# Antibody mutations around a helical alanine in an XRE-family regulator

An alanine near the end of a helix lay at the centre of this site, with residues from both antibody chains gathered around it. It belonged to the target, an XRE-family transcriptional regulator from Hyphomicrobiales. All structures and effects on binding described here were computed, and none was measured in a laboratory.

Target sequence: MFCTRMDILEQLAFNLRRIRVANGISQDELALMSNVERAYVGHIERGKKNPTVITLDKLATALNCHIADFFAEIEEESENPTLPRGRKGNGEKGLR

Starting antibody Fv: VH: EVQLVESGAEVKKPGSSVKVSCKASGYTFNKYRIHWVRQAPGQGLEWMGGITPEFDKTRYAQKFQGRVTITADESTSTAYMELSSLRSEDTAVYYCARGLPGLQVTMAVWGQGTTVTVSS VL: QSALTQPASVSGSLGQSVTISCTGTSSDVGYGEFVSWYQQHPGKAPNLMIYEKKRASGVSNRFSGSKSGNTASLTISGLQAEDEADYYCSSLDDYLLVVFGGGTKLTVL

Here is the predicted structure of the unmutated complex.
Amino acid sequence: MFCTRMDILEQLAFNLRRIRVANGISQDELALMSNVERAYVGHIERGKKNPTVITLDKLATALNCHIADFFAEIEEESENPTLPRGRKGNGEKGLR
Amino acid sequence: EVQLVESGAEVKKPGSSVKVSCKASGYTFNKYRIHWVRQAPGQGLEWMGGITPEFDKTRYAQKFQGRVTITADESTSTAYMELSSLRSEDTAVYYCARGLPGLQVTMAVWGQGTTVTVSS
Amino acid sequence: QSALTQPASVSGSLGQSVTISCTGTSSDVGYGEFVSWYQQHPGKAPNLMIYEKKRASGVSNRFSGSKSGNTASLTISGLQAEDEADYYCSSLDDYLLVVFGGGTKLTVL
Repeated sequence: MFCTRMDILEQLAFNLRRIRVANGISQDELALMSNVERAYVGHIERGKKNPTVITLDKLATALNCHIADFFAEIEEESENPTLPRGRKGNGEKGLR
Repeated sequence: EVQLVESGAEVKKPGSSVKVSCKASGYTFNKYRIHWVRQAPGQGLEWMGGITPEFDKTRYAQKFQGRVTITADESTSTAYMELSSLRSEDTAVYYCARGLPGLQVTMAVWGQGTTVTVSS
Repeated sequence: QSALTQPASVSGSLGQSVTISCTGTSSDVGYGEFVSWYQQHPGKAPNLMIYEKKRASGVSNRFSGSKSGNTASLTISGLQAEDEADYYCSSLDDYLLVVFGGGTKLTVL
């Protein structure tokens, strides 16, 4: 079996980035809106952090979504390979 | 019911400014992005910018940077778009539109449009 | 600003299907993921039809969205006279700014 704990953190990273981009805001803006540290938002989106439920609730409130949306199932057809993993210089180039 | 009602048609001279209002009702105003989109006669849709009222955060299309100002007044649930240094090519219908929850870059509810005519 | 390419016009006969394409660059966030589709009849404001391949409330199941690579597609099956309109796709650029395609005029023959 090749599914690891990294898959759940990658799922969170992907969905957080997708929802943030769908709201049209940068990582810095999300951090300000949610009262979460800017570096921490970036770390979550790179798959580097396992945030608390409280942190996820702050992010969901700022994004006007439900916590459960961060764990939506990722369909291979719709997500094929366009969103980078959270631990590369992904997504932040044009968004900074 | 969610509604966006825009101000009336305007006729302007080149070099002047126009300010279009967009009064929102039927929802929590400050939680939703208001977009501004224009359409010149016979032309396509052109995104000008938008504002997220809760955070007073604006974004502008590069083409309009420096000429457009988008504001919101939470107390009256009204957004505004002001375009300065008007030229004849600014003759267009100006729409406001509201985002969706969780997908603010989508324009789900539209105002009726405001015709702005720039002529000497 | 038209980073999204649409054909200027398409046509189809009553009861047939048509597909309208919307092609972005590989760097665009909107290469099929955040593409929305709008229908506009003459003299009217645009109406949201499709967002993220989902139909907006009240939109007929004859309308569907799909993507492949950098191209999103709007397919309208069972063409009816009222489908004759202009259709715009929209997505995001690298700066999270909204961009529209140039629009496609659909003629129902």

Residues are numbered sequentially along each chain, without an antibody numbering scheme. In the starting model, that alanine, target Ala22, formed backbone hydrogen bonds with heavy-chain Gln104 and Val105 and touched heavy-chain Leu103 and light-chain Phe34. Heavy-chain Arg33, Gly102 and Gln104 met the adjacent target Asn23. Each round altered the best design so far, called the incumbent, and was judged against it.

## Round 1: light-chain Y95H

Y95H moved predicted binding neither up nor down. In CDR-L3, Tyr95 had no steady partner, whereas histidine lay against target Gly89 and hydrogen-bonded to its backbone. This contact, away from the central helix, brought no evident benefit, and tyrosine stayed.

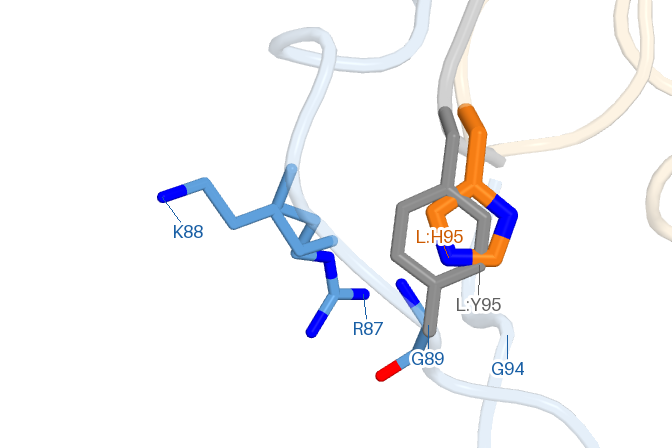
Light-chain Y95H near target Arg87, Lys88 and Gly89, with the old side chain gray, the new one orange and target residues blue. Dashes in these pictures mark polar contacts in a single prediction; a bond that most other predictions lack is treated as absent in the text.

## Round 2: heavy-chain G102L

The effect of G102L on predicted affinity was beneficial. Gly102, in CDR-H3, had offered a backbone hydrogen bond to target Asn23. Leucine instead packed against target Ile19, Cys65 and Asp69, probably burying a partly hydrophobic patch that glycine could not cover. Heavy-chain Lys31 and Phe55 also gained contacts with target Asn64 and Ala62, respectively. The variant became the incumbent.

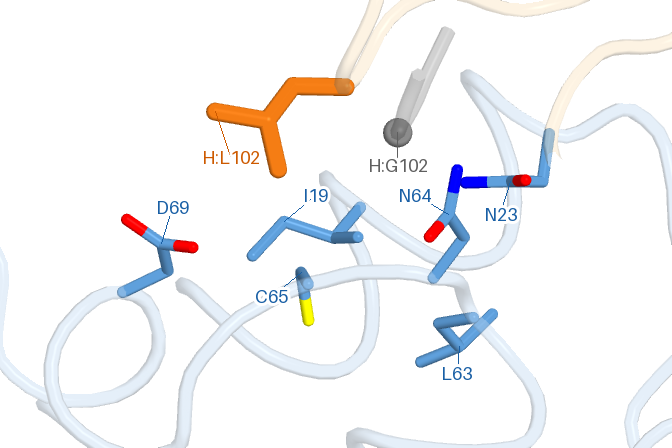
Heavy-chain G102L among target Ile19, Asn23, Cys65 and Asp69.

## Round 3: heavy-chain Q104S

The modelled grip of the Q104S variant loosened greatly. Gln104, in CDR-H3, had bonded to the backbone of target Ala22 and rested against Asn23. Serine may have been too short to preserve that packing, but the variant could not be placed reliably, so its contacts were unknown. Glutamine was retained.

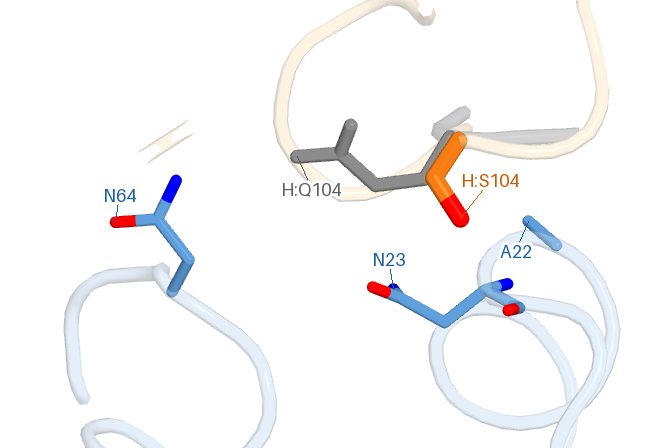
Heavy-chain Q104S laid onto the earlier design's pose, beside target Ala22, Asn23 and Asn64.

## Round 4: heavy-chain L103N

L103N made predicted binding stronger. Leucine and the polar, similarly shaped asparagine both touched target Ala22 from CDR-H3, so the contacts did not explain the gain. Asn103 was carried forward.

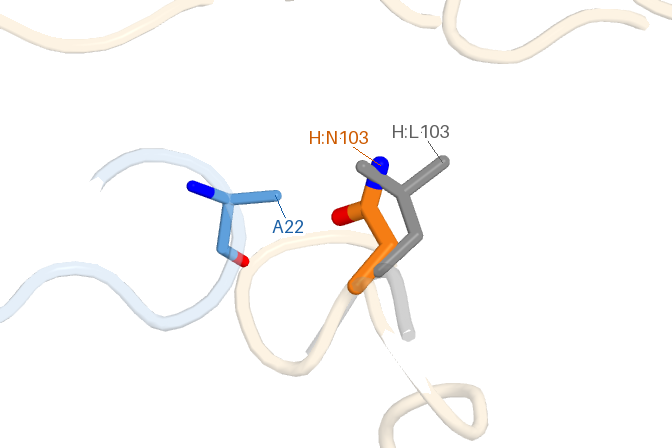
Heavy-chain L103N beside target Ala22.

## Round 5: heavy-chain R59T

The modelled interface after R59T was plausibly as stable as before. Arg59, in CDR-H2, had made a salt bridge with target Glu29 and a hydrogen bond to the Gly24 backbone. Threonine kept neither, but the antibody shifted and heavy-chain Lys57 reached target Ile25, perhaps compensating. The incumbent kept Arg59.

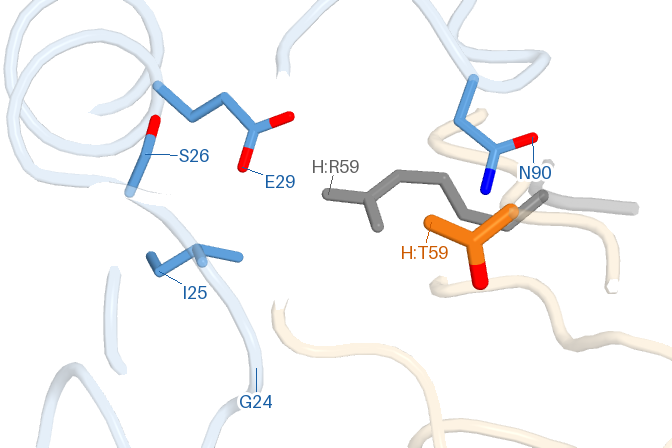
Heavy-chain R59T near target Gly24, Ile25 and Glu29.

## Round 6: heavy-chain Q104S

Q104S, now beside heavy-chain Asn103, sent predicted binding downward. In a shifted pose, serine preserved the backbone bond with target Ala22 and hydrogen-bonded to Asn23, but lacked glutamine's packing there. The added hydrogen bonds apparently could not replace the longer side chain, and Gln104 remained.

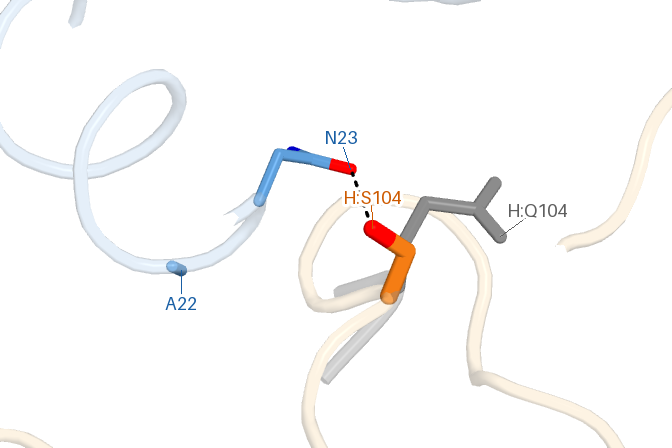
Heavy-chain Q104S beside target Ala22 and Asn23.

## Round 7: light-chain F34I

F34I had a detrimental effect on computed affinity. Phe34, in CDR-L1, had spanned target Arg18, Val21 and Ala22 and also touched Leu83 and Pro84. Isoleucine reached only Ala22, suggesting that hydrophobicity was insufficient without the breadth of a ring. Phenylalanine stayed.

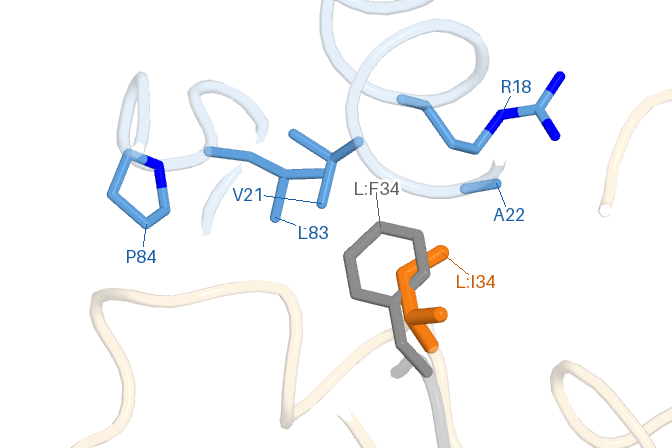
Light-chain F34I with target Arg18, Val21, Ala22, Leu83 and Pro84.

## Round 8: heavy-chain R33H and N103L

With R33H and N103L together, the predicted grip tightened. In CDR-H1, arginine's hydrogen bond to the backbone of target Asn23 gave way to histidine packing against that residue, and the pose shifted. The restored Leu103 touched target Ala22, as asparagine had. Round 4 had favored asparagine, which hinted that histidine helped, but R33H was never tested alone. Both mutations entered the incumbent.

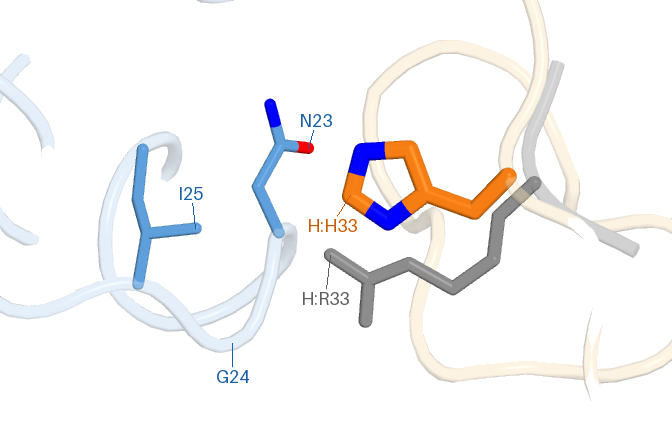
Heavy-chain R33H near target Asn23, Gly24 and Ile25.

## Round 9: heavy-chain K57W

K57W made no appreciable difference to predicted binding. Lys57, in CDR-H2, had formed a salt bridge with target Glu29. With the antibody repositioned, tryptophan hydrogen-bonded to that glutamate and lay across it and target Leu32 and Met33. Wider packing may have merely offset the lost charge pair. Lysine was kept.

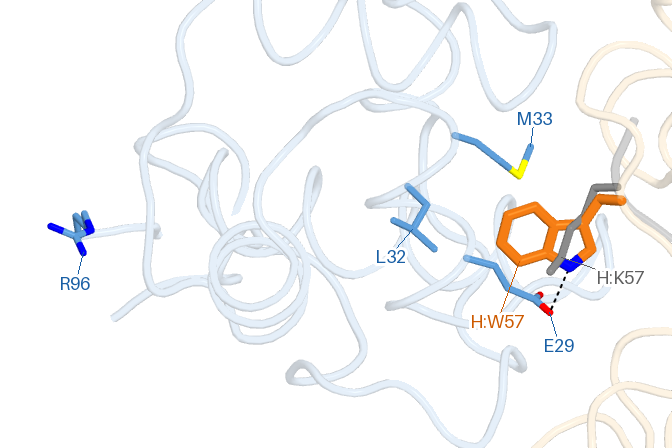
Heavy-chain K57W beside target Glu29, Leu32 and Met33.

## Round 10: heavy-chain H33I and light-chain S27Y

After H33I and S27Y, the interface was predicted to be far less stable. Heavy-chain His33 had rested on target Asn23, while light-chain Ser27, in CDR-L1, had no steady contact. The variant yielded no trustworthy placement. Branched, nonpolar isoleucine may have suited the target asparagine poorly, but the two mutations could not be separated. Neither was kept.

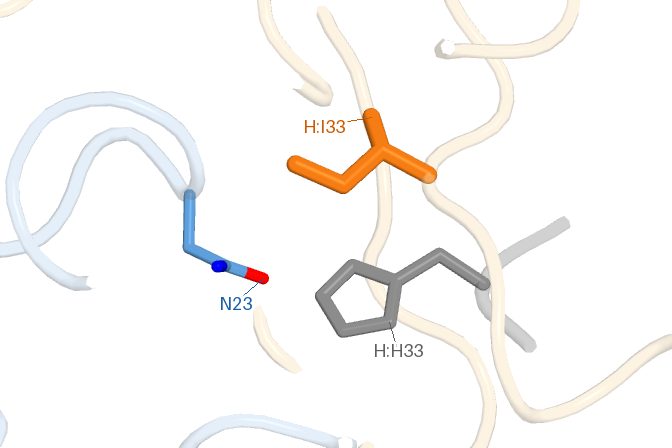
Heavy-chain H33I beside target Asn23.

## Round 11: heavy-chain E54N

E54N moved predicted binding upward. Glu54, in CDR-H2, had only grazed target Thr61, whereas asparagine hydrogen-bonded to target Asn64. A neutral amide can both donate and accept hydrogen bonds, which plausibly suited this partner. As the pose adjusted, heavy-chain Phe55 gained target Thr61 and heavy-chain Lys31 released Asn64. Asn54 joined the incumbent.

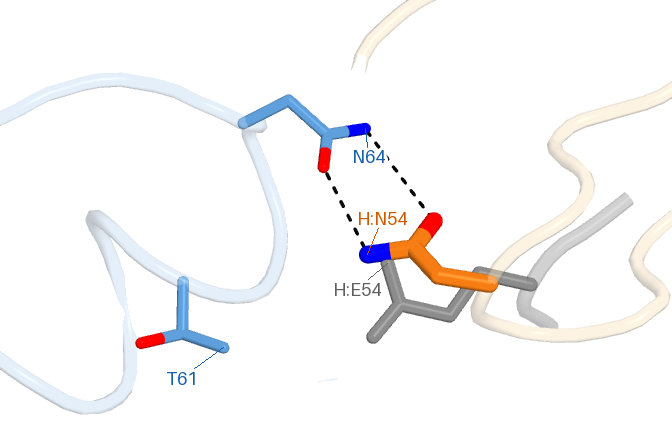
Heavy-chain E54N with target Thr61 and Asn64.

## Round 12: light-chain G30S and D94E

G30S and D94E together had essentially no expected effect on affinity. Neither Gly30 in CDR-L1 nor Asp94 in CDR-L3 had engaged the target steadily. In a shifted pose, their replacements brushed target Leu95 and Arg96, respectively, at the end of the chain, probably too lightly to matter. The incumbent stood.

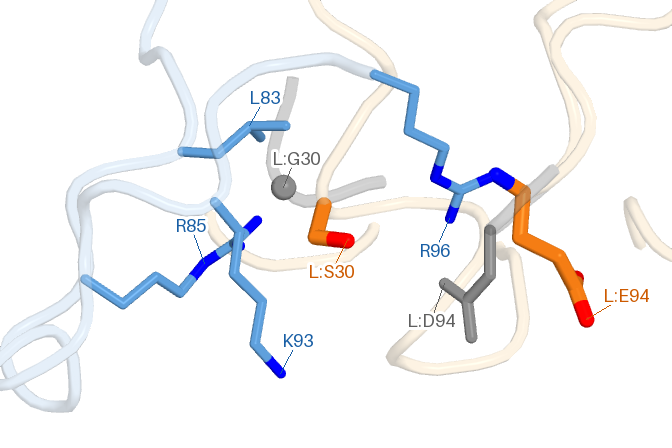
Light-chain G30S and D94E with target Leu83, Arg85, Lys93 and Arg96.

## Round 13: light-chain Y31I

The computed grip of the Y31I variant neither tightened nor loosened. Although the pose moved, neither side chain at this CDR-L1 position held a lasting contact, so the ring apparently had little to lose. Tyrosine stayed.

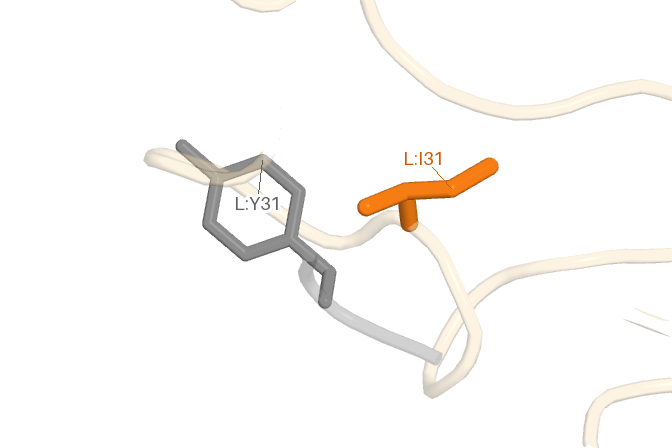
Light-chain Y31I, with the old binder laid onto the new pose and no target residue close enough to draw.

## Round 14: heavy-chain L102R

L102R made predicted binding much weaker. Arginine still touched target Cys65 and Asp69 and formed a salt bridge with the latter, but it gave up Ile19. The antibody shifted, parting heavy-chain Phe55 from target Thr61, while light-chain Tyr31 met target Thr82 and light-chain Lys53 paired with target Glu77. The new salt bridges apparently could not repay the cost of putting a charge where leucine had covered nonpolar surface. Leu102 was retained.

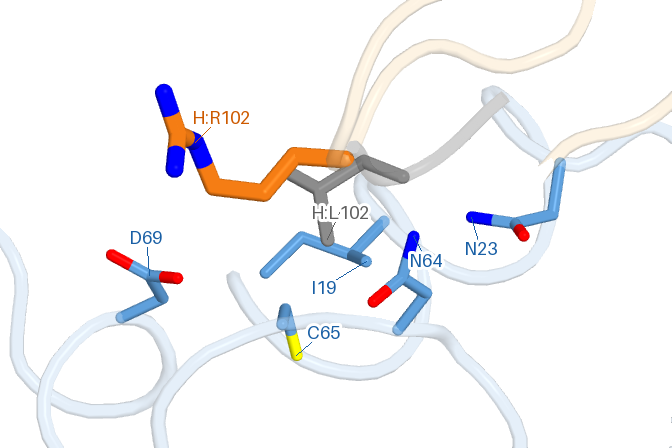
Heavy-chain L102R among target Ile19, Cys65 and Asp69.

## Round 15: light-chain F34K

The modelled interface after F34K was plausibly less stable. Like isoleucine, lysine kept target Ala22 but lost Arg18 and Val21. The pose changed, and light-chain Glu33 and Glu52 lost their salt bridges to target Arg18. Loss of the ring could account for both substitutions, with charge repulsion a possible extra penalty here. Phe34 remained.

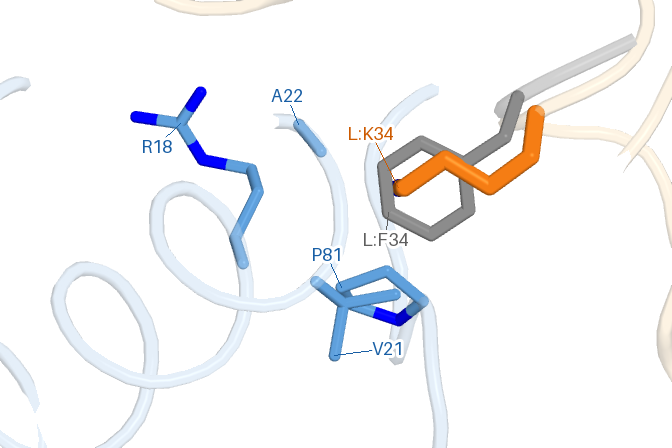
Light-chain F34K near target Arg18, Val21 and Ala22, with the old binder laid onto the new pose.

## Round 16: light-chain Y31R

Y31R left predicted binding about level. Arginine, like tyrosine, found no steady partner, consistent with a position outside the interface. A shift brought light-chain Leu96 against target Arg96 without evident benefit, and the incumbent was unchanged.

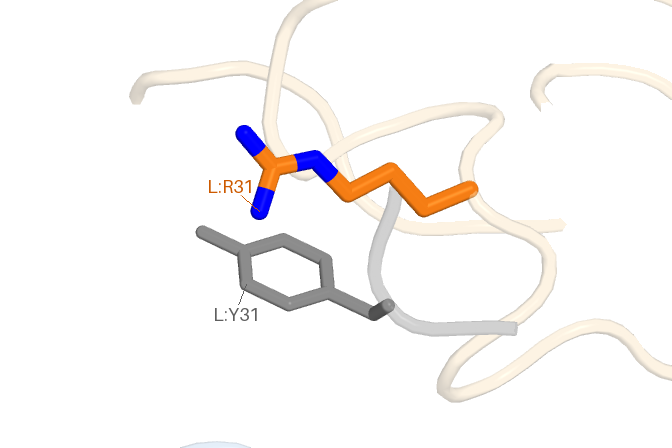
Light-chain Y31R, with the old binder laid onto the new pose and no target residue within drawing range.

## Round 17: light-chain Y95F

The effect of Y95F on predicted affinity was negligible. Lacking the hydroxyl, the previously unengaged ring settled against target Arg87 in a shifted pose, while light-chain Glu33 lost its salt bridge to target Arg18. These changes may have cancelled, or both may have been minor. Tyr95 was kept.

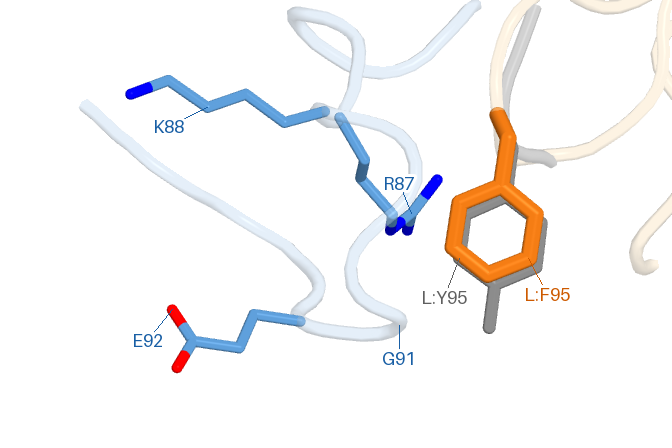
Light-chain Y95F near target Arg87 and Lys88, with the old binder laid onto the new pose.

## Round 18: heavy-chain L102I and light-chain Y31E

With L102I and Y31E, the predicted grip loosened. Heavy-chain Ile102 kept target Ile19 and Asp69 and added a backbone hydrogen bond to Asn23, but lost Cys65. Light-chain Glu31 only skimmed target Gly86. In the altered pose, heavy-chain His33 hydrogen-bonded to target Asn23 and heavy-chain Lys57 touched target Met33, while the salt bridge from light-chain Glu33 to target Arg18 broke. The earlier tolerance at light-chain position 31 made isoleucine's different branching a plausible cause, although neither mutation was isolated. Both were set aside.

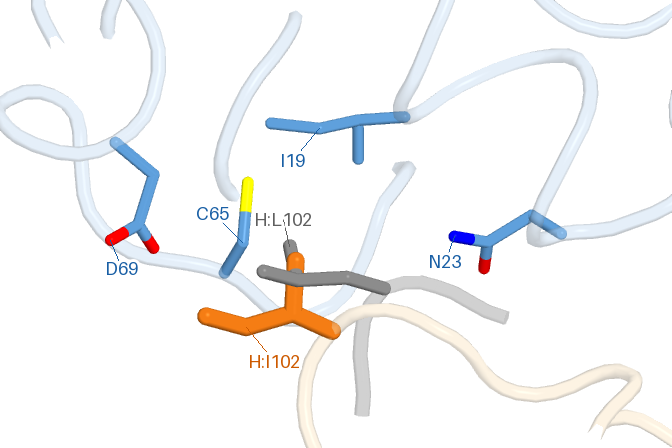
Heavy-chain L102I among target Ile19, Asn23, Cys65 and Asp69.

## The resulting design: heavy-chain R33H, E54N and G102L

The incumbent from round 11 was the best overall. Its predicted binding was far better than that of the start, and its interface was modelled with confidence.

Final sequence: VH: EVQLVESGAEVKKPGSSVKVSCKASGYTFNKYHIHWVRQAPGQGLEWMGGITPNFDKTRYAQKFQGRVTITADESTSTAYMELSSLRSEDTAVYYCARGLPLLQVTMAVWGQGTTVTVSS VL: QSALTQPASVSGSLGQSVTISCTGTSSDVGYGEFVSWYQQHPGKAPNLMIYEKKRASGVSNRFSGSKSGNTASLTISGLQAEDEADYYCSSLDDYLLVVFGGGTKLTVL

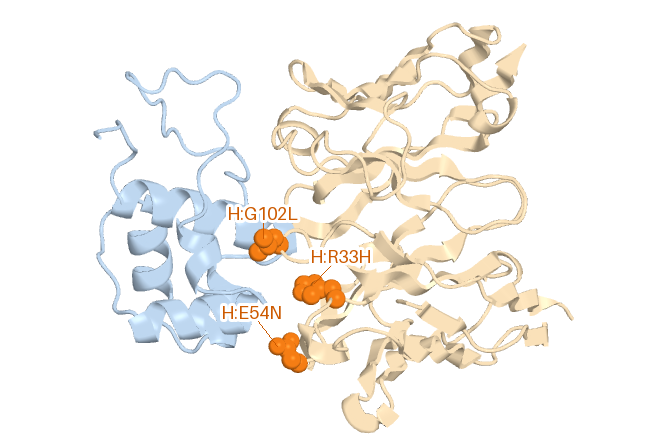
The final complex, with the target pale blue, the binder pale orange and the side chains changed by heavy-chain R33H, E54N and G102L as orange spheres.

## What the target wanted from a binder

The predictions favored close packing around target Ala22 and Asn23, anchored by backbone hydrogen bonds from heavy-chain Gln104 and Val105. The clearest preferences were for hydrophobic leucine at heavy-chain 102 against target Ile19 and Cys65, the long glutamine at heavy-chain 104 against target Asn23, and an aromatic ring at light-chain 34 across target Arg18, Val21 and Ala22. A neutral amide at heavy-chain 54 suited target Asn64. Histidine at heavy-chain 33 was supported only by paired mutations, and heavy-chain 103 accepted leucine or asparagine, with asparagine ahead in the one direct comparison.

Heavy-chain 57 and 59 each tolerated losing a salt bridge to target Glu29, while light-chain 31 and 95 and contacts with the target's C-terminal stretch offered little. The predictions argued against glycine or arginine at heavy-chain 102, shortening heavy-chain 104 to serine, and removing the ring at light-chain 34.